Interviewer: Which surface of the target does this binder cover?

Designer: The target is a bacterial polymerase beta nucleotidyltransferase domain-containing protein. The binder, a nanobody, covers its N-terminal segment and first helix, along with a neighbouring helix and strand near the C-terminus. All structures and binding effects here are computed predictions, not measurements.

Interviewer: The target sequence is: MQIRERDLKILQAIFSRFASVRRVLLFGSRATGTARRASDIDLAVVAPEMSPSEWTELAEQVEESSIIYRIDLVRLDTLPEGTLKEYILREGIPIYQAGES

The starting nanobody, numbered sequentially rather than by an antibody scheme, is: QVKLQESGGGLVQPGESLTLSCAVSVRISSLFNIGWYRQAPGKQREMVASIYNNGIIFYLDSVKGRFTVSRDNTKNTVKLQMNSLKPEDTAIYYCNAYGFDDGFLEAYWGQGTQVTVSS

Modelled complex:
Amino acid sequence: MQIRERDLKILQAIFSRFASVRRVLLFGSRATGTARRASDIDLAVVAPEMSPSEWTELAEQVEESSIIYRIDLVRLDTLPEGTLKEYILREGIPIYQAGES
Amino acid sequence: QVKLQESGGGLVQPGESLTLSCAVSVRISSLFNIGWYRQAPGKQREMVASIYNNGIIFYLDSVKGRFTVSRDNTKNTVKLQMNSLKPEDTAIYYCNAYGFDDGFLEAYWGQGTQVTVSS
Repeated sequence: MQIRERDLKILQAIFSRFASVRRVLLFGSRATGTARRASDIDLAVVAPEMSPSEWTELAEQVEESSIIYRIDLVRLDTLPEGTLKEYILREGIPIYQAGES
Repeated sequence: QVKLQESGGGLVQPGESLTLSCAVSVRISSLFNIGWYRQAPGKQREMVASIYNNGIIFYLDSVKGRFTVSRDNTKNTVKLQMNSLKPEDTAIYYCNAYGFDDGFLEAYWGQGTQVTVSS
């Protein structure tokens, strides 16, 4: 089990409203294809210049979306070095990328 | 079912160039993204370059400026131009794509092509 195309498009639209979002990675059971009933969507957000108030607004827009699955957001650029950050960087599927020149 | 077939790998000297090609059995525009991963012996597989359906291109930092990914929608092929090759680029290179099957995101992989840069 993986992420639905319709849900992915909803998320991309939300992320595109925030210029500070550079990249978003899907990880965990959805990224590995290990499906469970009512599986969570785990997303790591790369946004080194995002303010705390922008982060709160992003989280609220994701929570208030029409996506029926639980979505956990992790801010990758502030995550401490360690096993989780290394896992996300290694195994995460990039599902959103802001334009880079 | 999406089928991916790589070609163009080989043995080269440091500083030389190679072009990898990936033949795709469906229209590339129908995929979420398509690109290249590589795996060196004893290391984890890593994304090298990818083209997204919105036209955005991602590159691994260590290959930026040396590698260029491109697509030809008419021929349904994706290419990886690899310039200024280094021994550290030695790996099996895989064509990879994500697409939707029954409305869910699915991964597709080629069989891989070996690139060896002599030390």

The first candidate has tyrosine in place of Phe100, in the binder's CDR3. What happens?

Designer: Phe100 rests against the target's Glu5 and Leu8. The swap is predicted to be harmful, and we keep the starting design. No reliable pose emerges, but the added hydroxyl may be hard to accommodate beside the nonpolar Leu8.

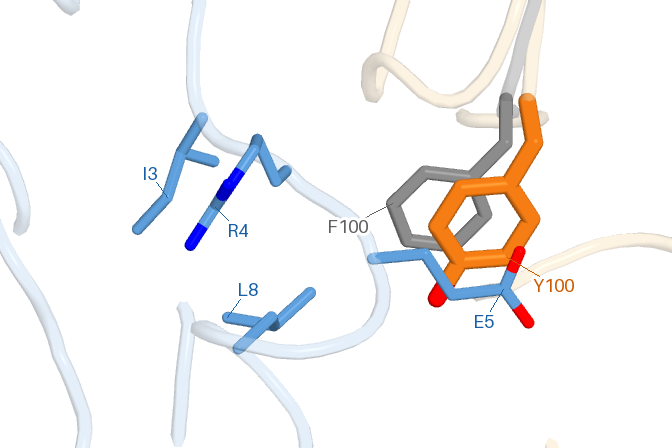
Tyrosine in place of Phe100 near the target's Glu5 and Leu8, with the old side chain gray, the new one orange and target residues blue. Here and below, any dashes link polar atoms that lie close in one sampled model; the text follows the consensus of the predictions, so the two can differ.

Interviewer: What about leucine in place of Phe32, in CDR1?

Designer: Phe32 touches the target's Leu8 and Ile95. Leucine is predicted to stabilize the complex, so this candidate becomes the current lead. It keeps the Leu8 contact, while the binder's Asn33 gains a hydrogen bond to the backbone of target Pro94 and the binder's Tyr52 reaches target Tyr96. A smaller side chain may let these neighbours settle closer.

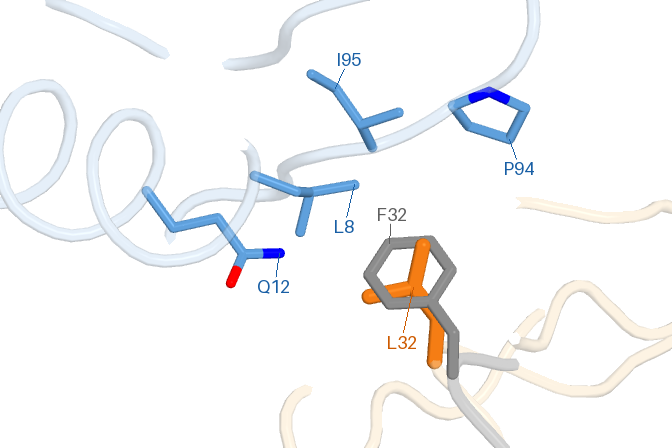
Leucine in place of Phe32, with the target's Leu8, Gln12, Pro94 and Ile95.

Interviewer: And next door, leucine in place of Asn33?

Designer: Asn33 makes that hydrogen bond to the target's Pro94. The swap is predicted to be harmless but brings no gain, so asparagine stays. Leucine only grazes Pro94. However, the binder's Tyr52 takes up a hydrogen bond to that backbone and its Leu105 meets target Ile93, which may compensate.

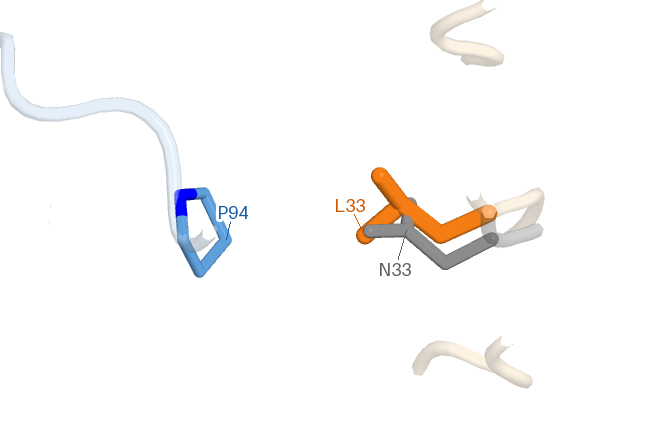
Leucine in place of Asn33, beside the target's Pro94.

Interviewer: How does arginine in place of Tyr98, in CDR3, fare?

Designer: Tyr98 lies against the target's Ile93 and Pro94. Arginine is predicted to destabilize the complex severely and is dropped. The candidate has no dependable pose; a long, charged side chain probably suits this nonpolar patch poorly.

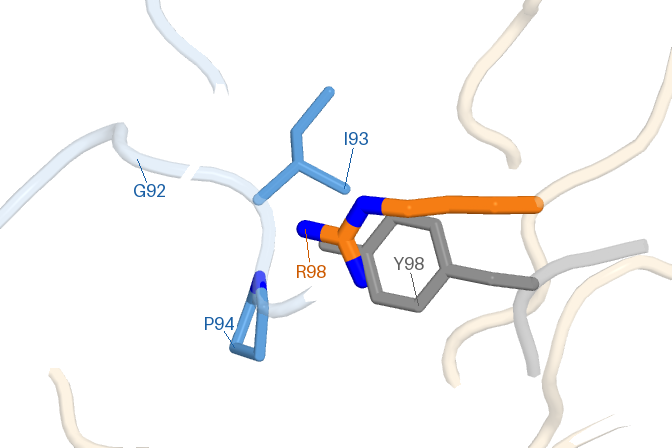
Arginine in place of Tyr98, with the target's Gly92, Ile93 and Pro94.

Interviewer: Further along CDR3, what of threonine in place of Leu105?

Designer: Leu105 nestles against the target's Ile3, and their backbones are hydrogen bonded. Threonine is predicted to be very harmful, so the current lead stands. With no trustworthy pose I can only infer why: a shorter, more polar side chain would cover Ile3 less well.

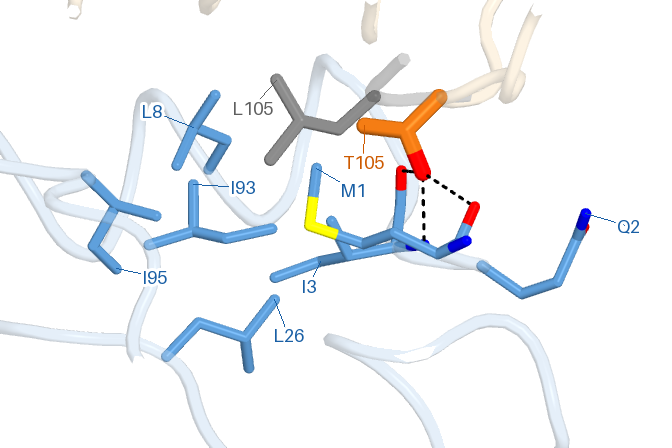
Threonine in place of Leu105, with target residues including Ile3, Leu8, Ile93 and Ile95.

Interviewer: And arginine in place of Leu105?

Designer: It replaces the same contact with the target's Ile3. This swap is also predicted to destabilize the complex greatly, and leucine remains. Again the pose is uncertain. Arginine has ample length, so the two swaps together suggest a need for nonpolar bulk.

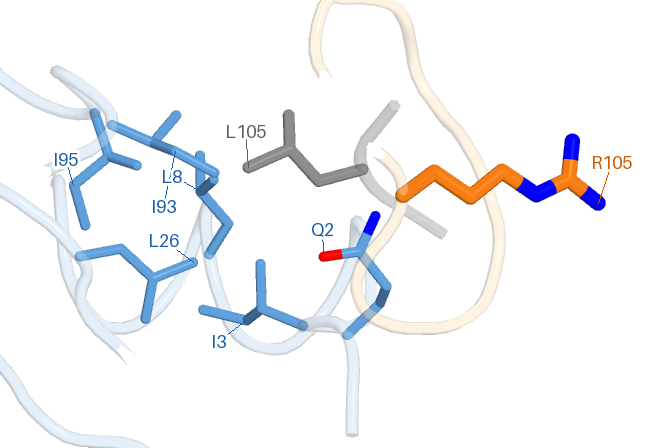
Arginine in place of Leu105, laid onto the earlier design's pose, with target residues including Ile3, Leu8, Ile93 and Ile95.

Interviewer: What does valine in place of Tyr98 do?

Designer: It removes the ring lying on the target's Ile93 and Pro94. The change is predicted to be helpful and joins the current lead. Valine touches Ile93 alone, and the binder's Leu32 now reaches target Ile95. A compact nonpolar group apparently suffices, and may allow a closer fit nearby.

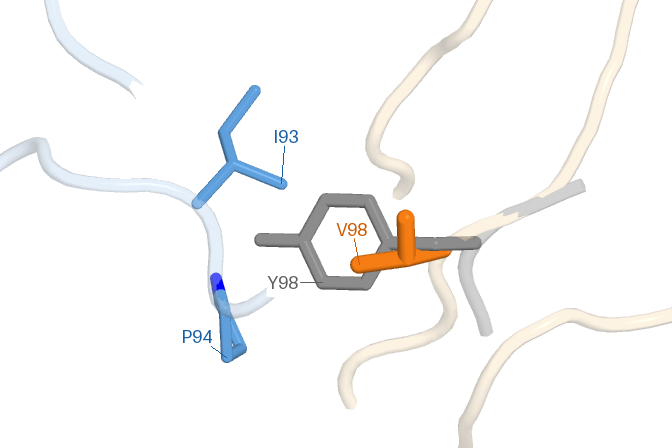
Valine in place of Tyr98, with the target's Ile93 and Pro94.

Interviewer: In CDR2, how about leucine in place of Ile56?

Designer: Ile56 sits along the target's Gln97, Ala98 and Gly99. Predicted stability is essentially unchanged, so we keep isoleucine. Leucine touches the same stretch, and the binder's Tyr52 picks up a contact with target Pro94. These similarly sized side chains seem interchangeable here.

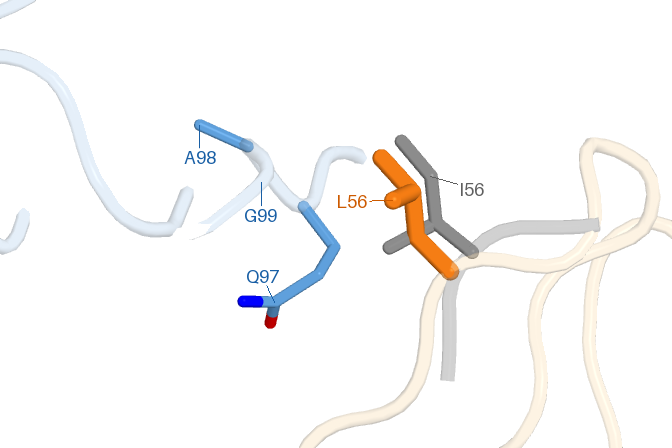
Leucine in place of Ile56, along the target's Gln97, Ala98 and Gly99.

Interviewer: What about valine in place of Leu32?

Designer: In the current lead, Leu32 rests on the target's Ile95. Valine is predicted to be harmless, without being an advance, and is not adopted. It just brushes the target's Leu8, Gln12 and Ile95, which suggests that tight packing at this position is not essential.

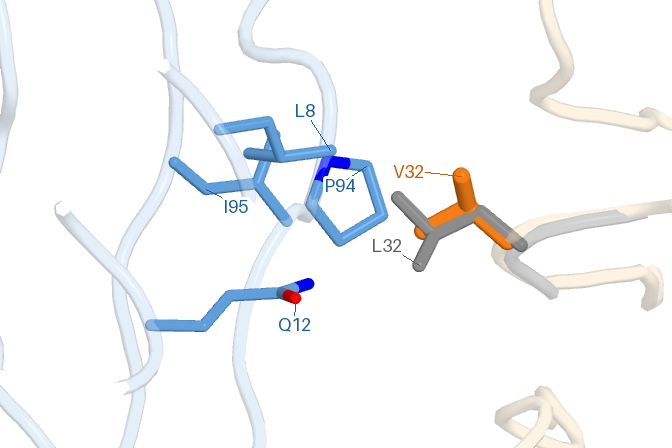
Valine in place of Leu32, with the target's Leu8, Gln12, Pro94 and Ile95.

Interviewer: How does histidine in place of Phe100 turn out?

Designer: Phe100 still covers the target's Glu5 and Leu8. Histidine is predicted to be highly harmful, and phenylalanine stays. No convincing pose is found. As with tyrosine, a more polar ring seems a poor substitute beside Leu8.

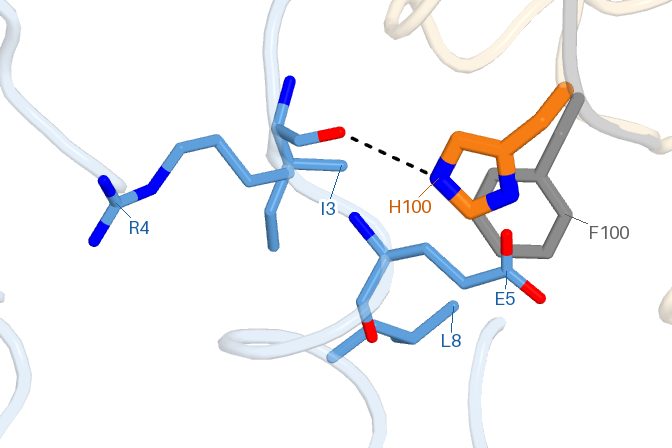
Histidine in place of Phe100, with the target's Ile3, Arg4, Glu5 and Leu8.

Interviewer: And phenylalanine in place of Tyr52, in CDR2?

Designer: Tyr52 now contacts the target's Tyr96 and Gln97. Removing its hydroxyl is predicted to stabilize the complex, giving us a new current lead. The ring extends its contacts along the target strand from Pro94 to Gln97, although the binder's Leu32 loses its packing on target Ile95. The hydroxyl has no hydrogen bond to the target in the preceding lead, so shedding it may let the ring lie closer at little cost.

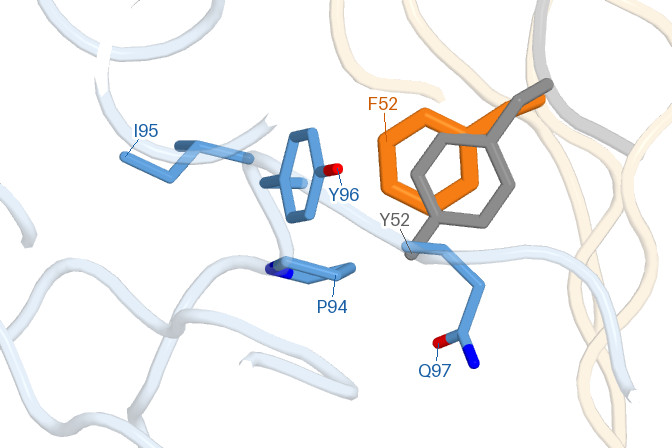
Phenylalanine in place of Tyr52, with the target's Pro94, Ile95, Tyr96 and Gln97.

Interviewer: What happens with arginine in place of Phe100?

Designer: The ring being replaced touches the target's Glu5 and Leu8. A large destabilization of the complex is predicted, so the swap is set aside. Arginine forms a salt bridge with Glu5 but abandons Leu8. The binder's Leu32 and Leu105 gain contacts, yet its Gln44 comes away from target Glu86 and Arg90, and its Arg45 loses a salt bridge to target Glu91. The new charge pair apparently cannot make up for lost nonpolar packing and disturbed framework contacts.

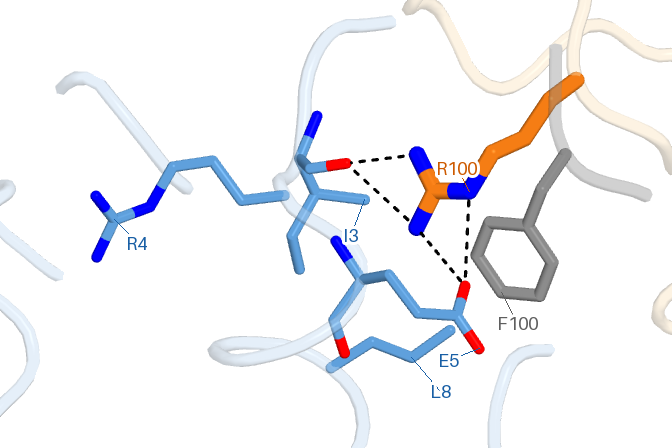
Arginine in place of Phe100, with the target's Ile3, Arg4, Glu5 and Leu8.

Interviewer: What of isoleucine in place of Phe58, in CDR2?

Designer: Phe58 leans on the target's Arg23 and Gln97. Isoleucine is predicted to be very harmful and goes no further. It keeps Gln97 but misses Arg23. The binder's Met47 also loses target Pro94, though its Leu32 regains target Ile95. A flat aromatic ring probably offers arginine a surface that a branched side chain cannot.

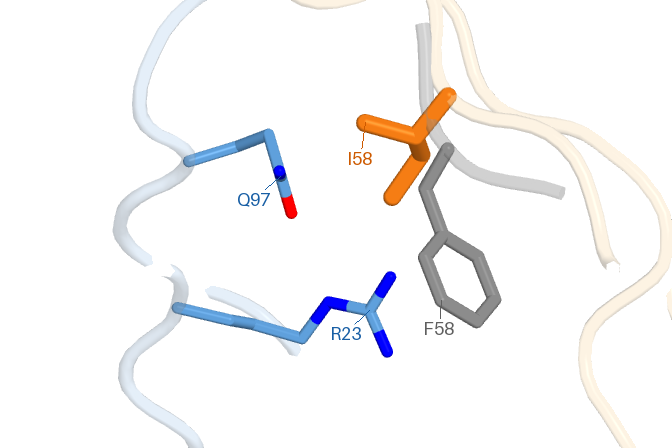
Isoleucine in place of Phe58, with the target's Arg23 and Gln97.

Interviewer: And proline in place of Leu32?

Designer: By now Leu32 only skims the target's Leu8, Gln12, Pro94 and Ile95. Proline is predicted to destabilize the complex sharply, so leucine stays. Proline does contact Leu8, and the binder's Val98 and Glu106 gain contacts. But the hydrogen bonds from binder Asn33 to target Pro94 and from binder Gly103 to target Glu5 vanish, as does the packing of binder Gln44 on target Arg90. Since leucine and valine are both tolerated, proline's constrained backbone is the likely cause.

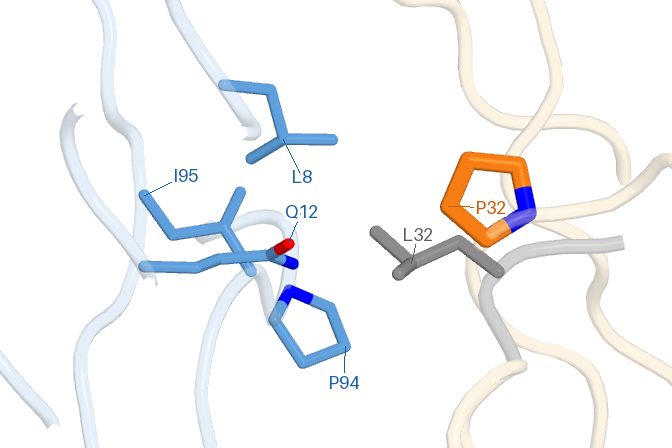
Proline in place of Leu32, with the target's Leu8, Gln12, Pro94 and Ile95.

Interviewer: How about proline in place of Ile56?

Designer: Ile56 still runs along the target's Gln97, Ala98 and Gly99. Here proline is predicted to be helpful, and the current lead takes it on. It touches the same residues, while the binder's Phe58 loses target Gln97. The contacts do not explain the gain; proline may stiffen CDR2 in a suitable shape.

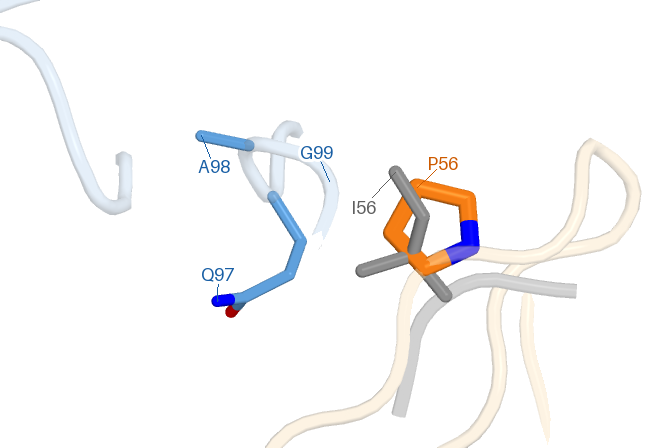
Proline in place of Ile56, along the target's Gln97, Ala98 and Gly99.

Interviewer: What does tyrosine in place of Phe58 do?

Designer: Phe58 now rests on the target's Arg23. The swap is predicted to be harmless, with no real benefit, so phenylalanine is retained. Tyrosine holds the same contact, which fits the idea that the aromatic ring is what matters.

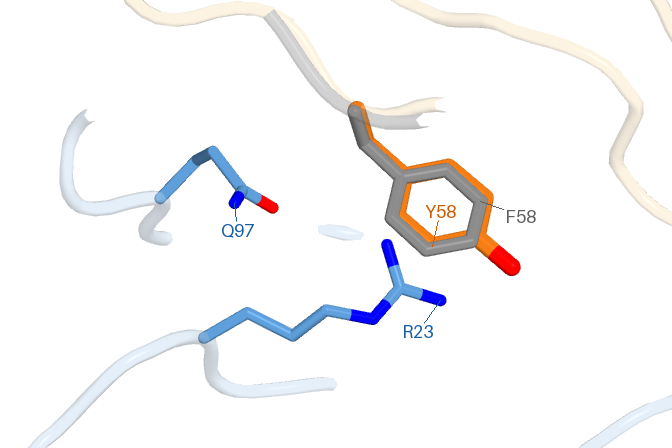
Tyrosine in place of Phe58, with the target's Arg23 and Gln97.

Interviewer: Back in CDR1, what about methionine in place of Asn33?

Designer: Asn33 still hydrogen bonds to the backbone of the target's Pro94. Methionine is predicted to be severely harmful and is not kept. It lies against Pro94 without that bond, and the binder's Gln44 and Arg45 lose their hydrogen bonds to the backbones of target Glu86 and Arg90. When leucine was tolerated here, the binder's Tyr52 supplied a replacement bond. Its successor, Phe52, has no hydroxyl, which may explain the difference.

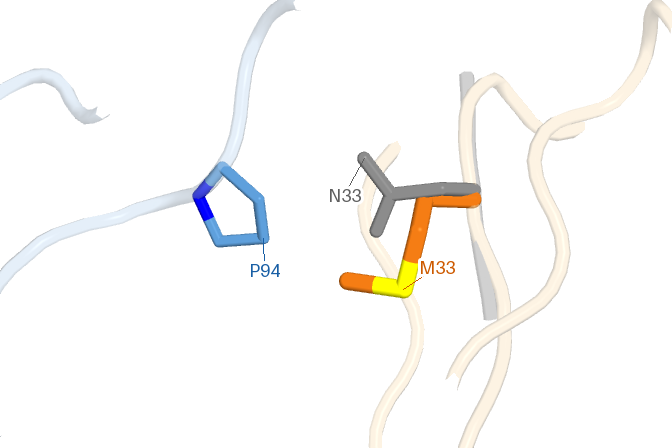
Methionine in place of Asn33, beside the target's Pro94.

Interviewer: And serine in place of Asn33?

Designer: The same bond to the target's Pro94 is at stake. Serine is predicted to destabilize the complex, though less than methionine, and asparagine remains. It scarcely reaches Pro94, and the binder's Gln44 loses its hold on target Glu86. Serine can donate a hydrogen bond but is probably too short to make this one.

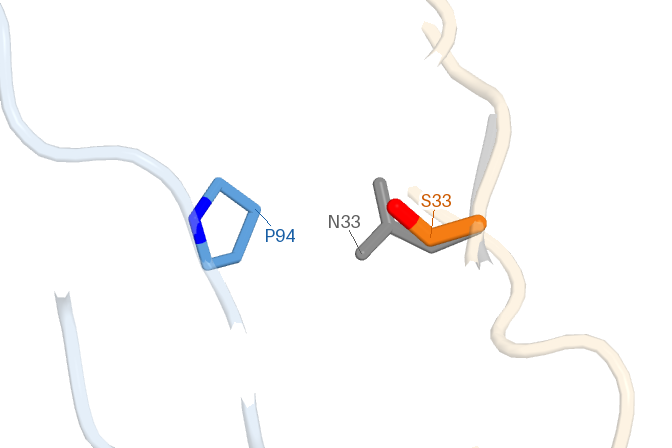
Serine in place of Asn33, beside the target's Pro94.

Interviewer: Which design comes out best overall?

Designer: The one with leucine in place of Phe32, phenylalanine in place of Tyr52, proline in place of Ile56 and valine in place of Tyr98. It is predicted to form a much more stable complex than the starting design, with a confidently modelled interface.

Its sequence is: QVKLQESGGGLVQPGESLTLSCAVSVRISSLLNIGWYRQAPGKQREMVASIFNNGPIFYLDSVKGRFTVSRDNTKNTVKLQMNSLKPEDTAIYYCNAVGFDDGFLEAYWGQGTQVTVSS

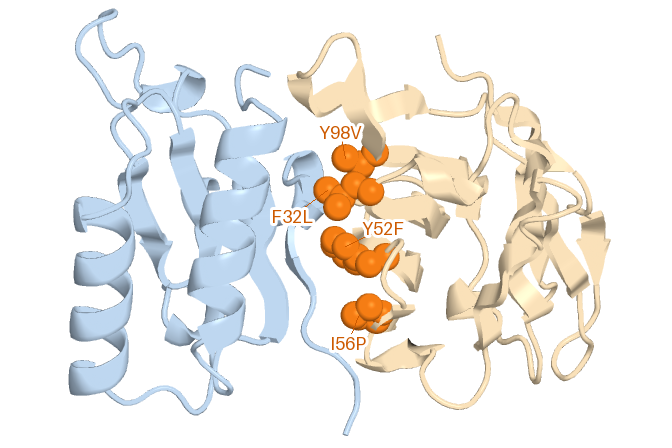
The whole final complex, with the target pale blue, the binder pale orange and the side chains that differ from the start as orange spheres.

Interviewer: So what does this target want from a binder?

Designer: The predictions favor nonpolar cover for the target's N-terminal region, with the binder's Phe100 on Glu5 and Leu8 and its Leu105 on Ile3. Backbone hydrogen bonds from binder Gly103 and Leu105 accompany that packing.

Along the target's C-terminal strand, they favor a compact valine at binder position 98 against Ile93, phenylalanine at 52, proline at 56 and asparagine at 33 to bond with the backbone of Pro94. Binder position 58 does best with an aromatic ring against target Arg23, and position 32 with leucine or valine. The binder's framework residues Gln44 and Arg45 engage the target helix at Glu86, Arg90 and Glu91, though neither is swapped directly.

The predictions argue against arginine at binder position 98, polar or charged side chains at 100 and 105, proline at 32, losing the ring at 58, and giving up the hydrogen bond at 33 when no neighbour can replace it.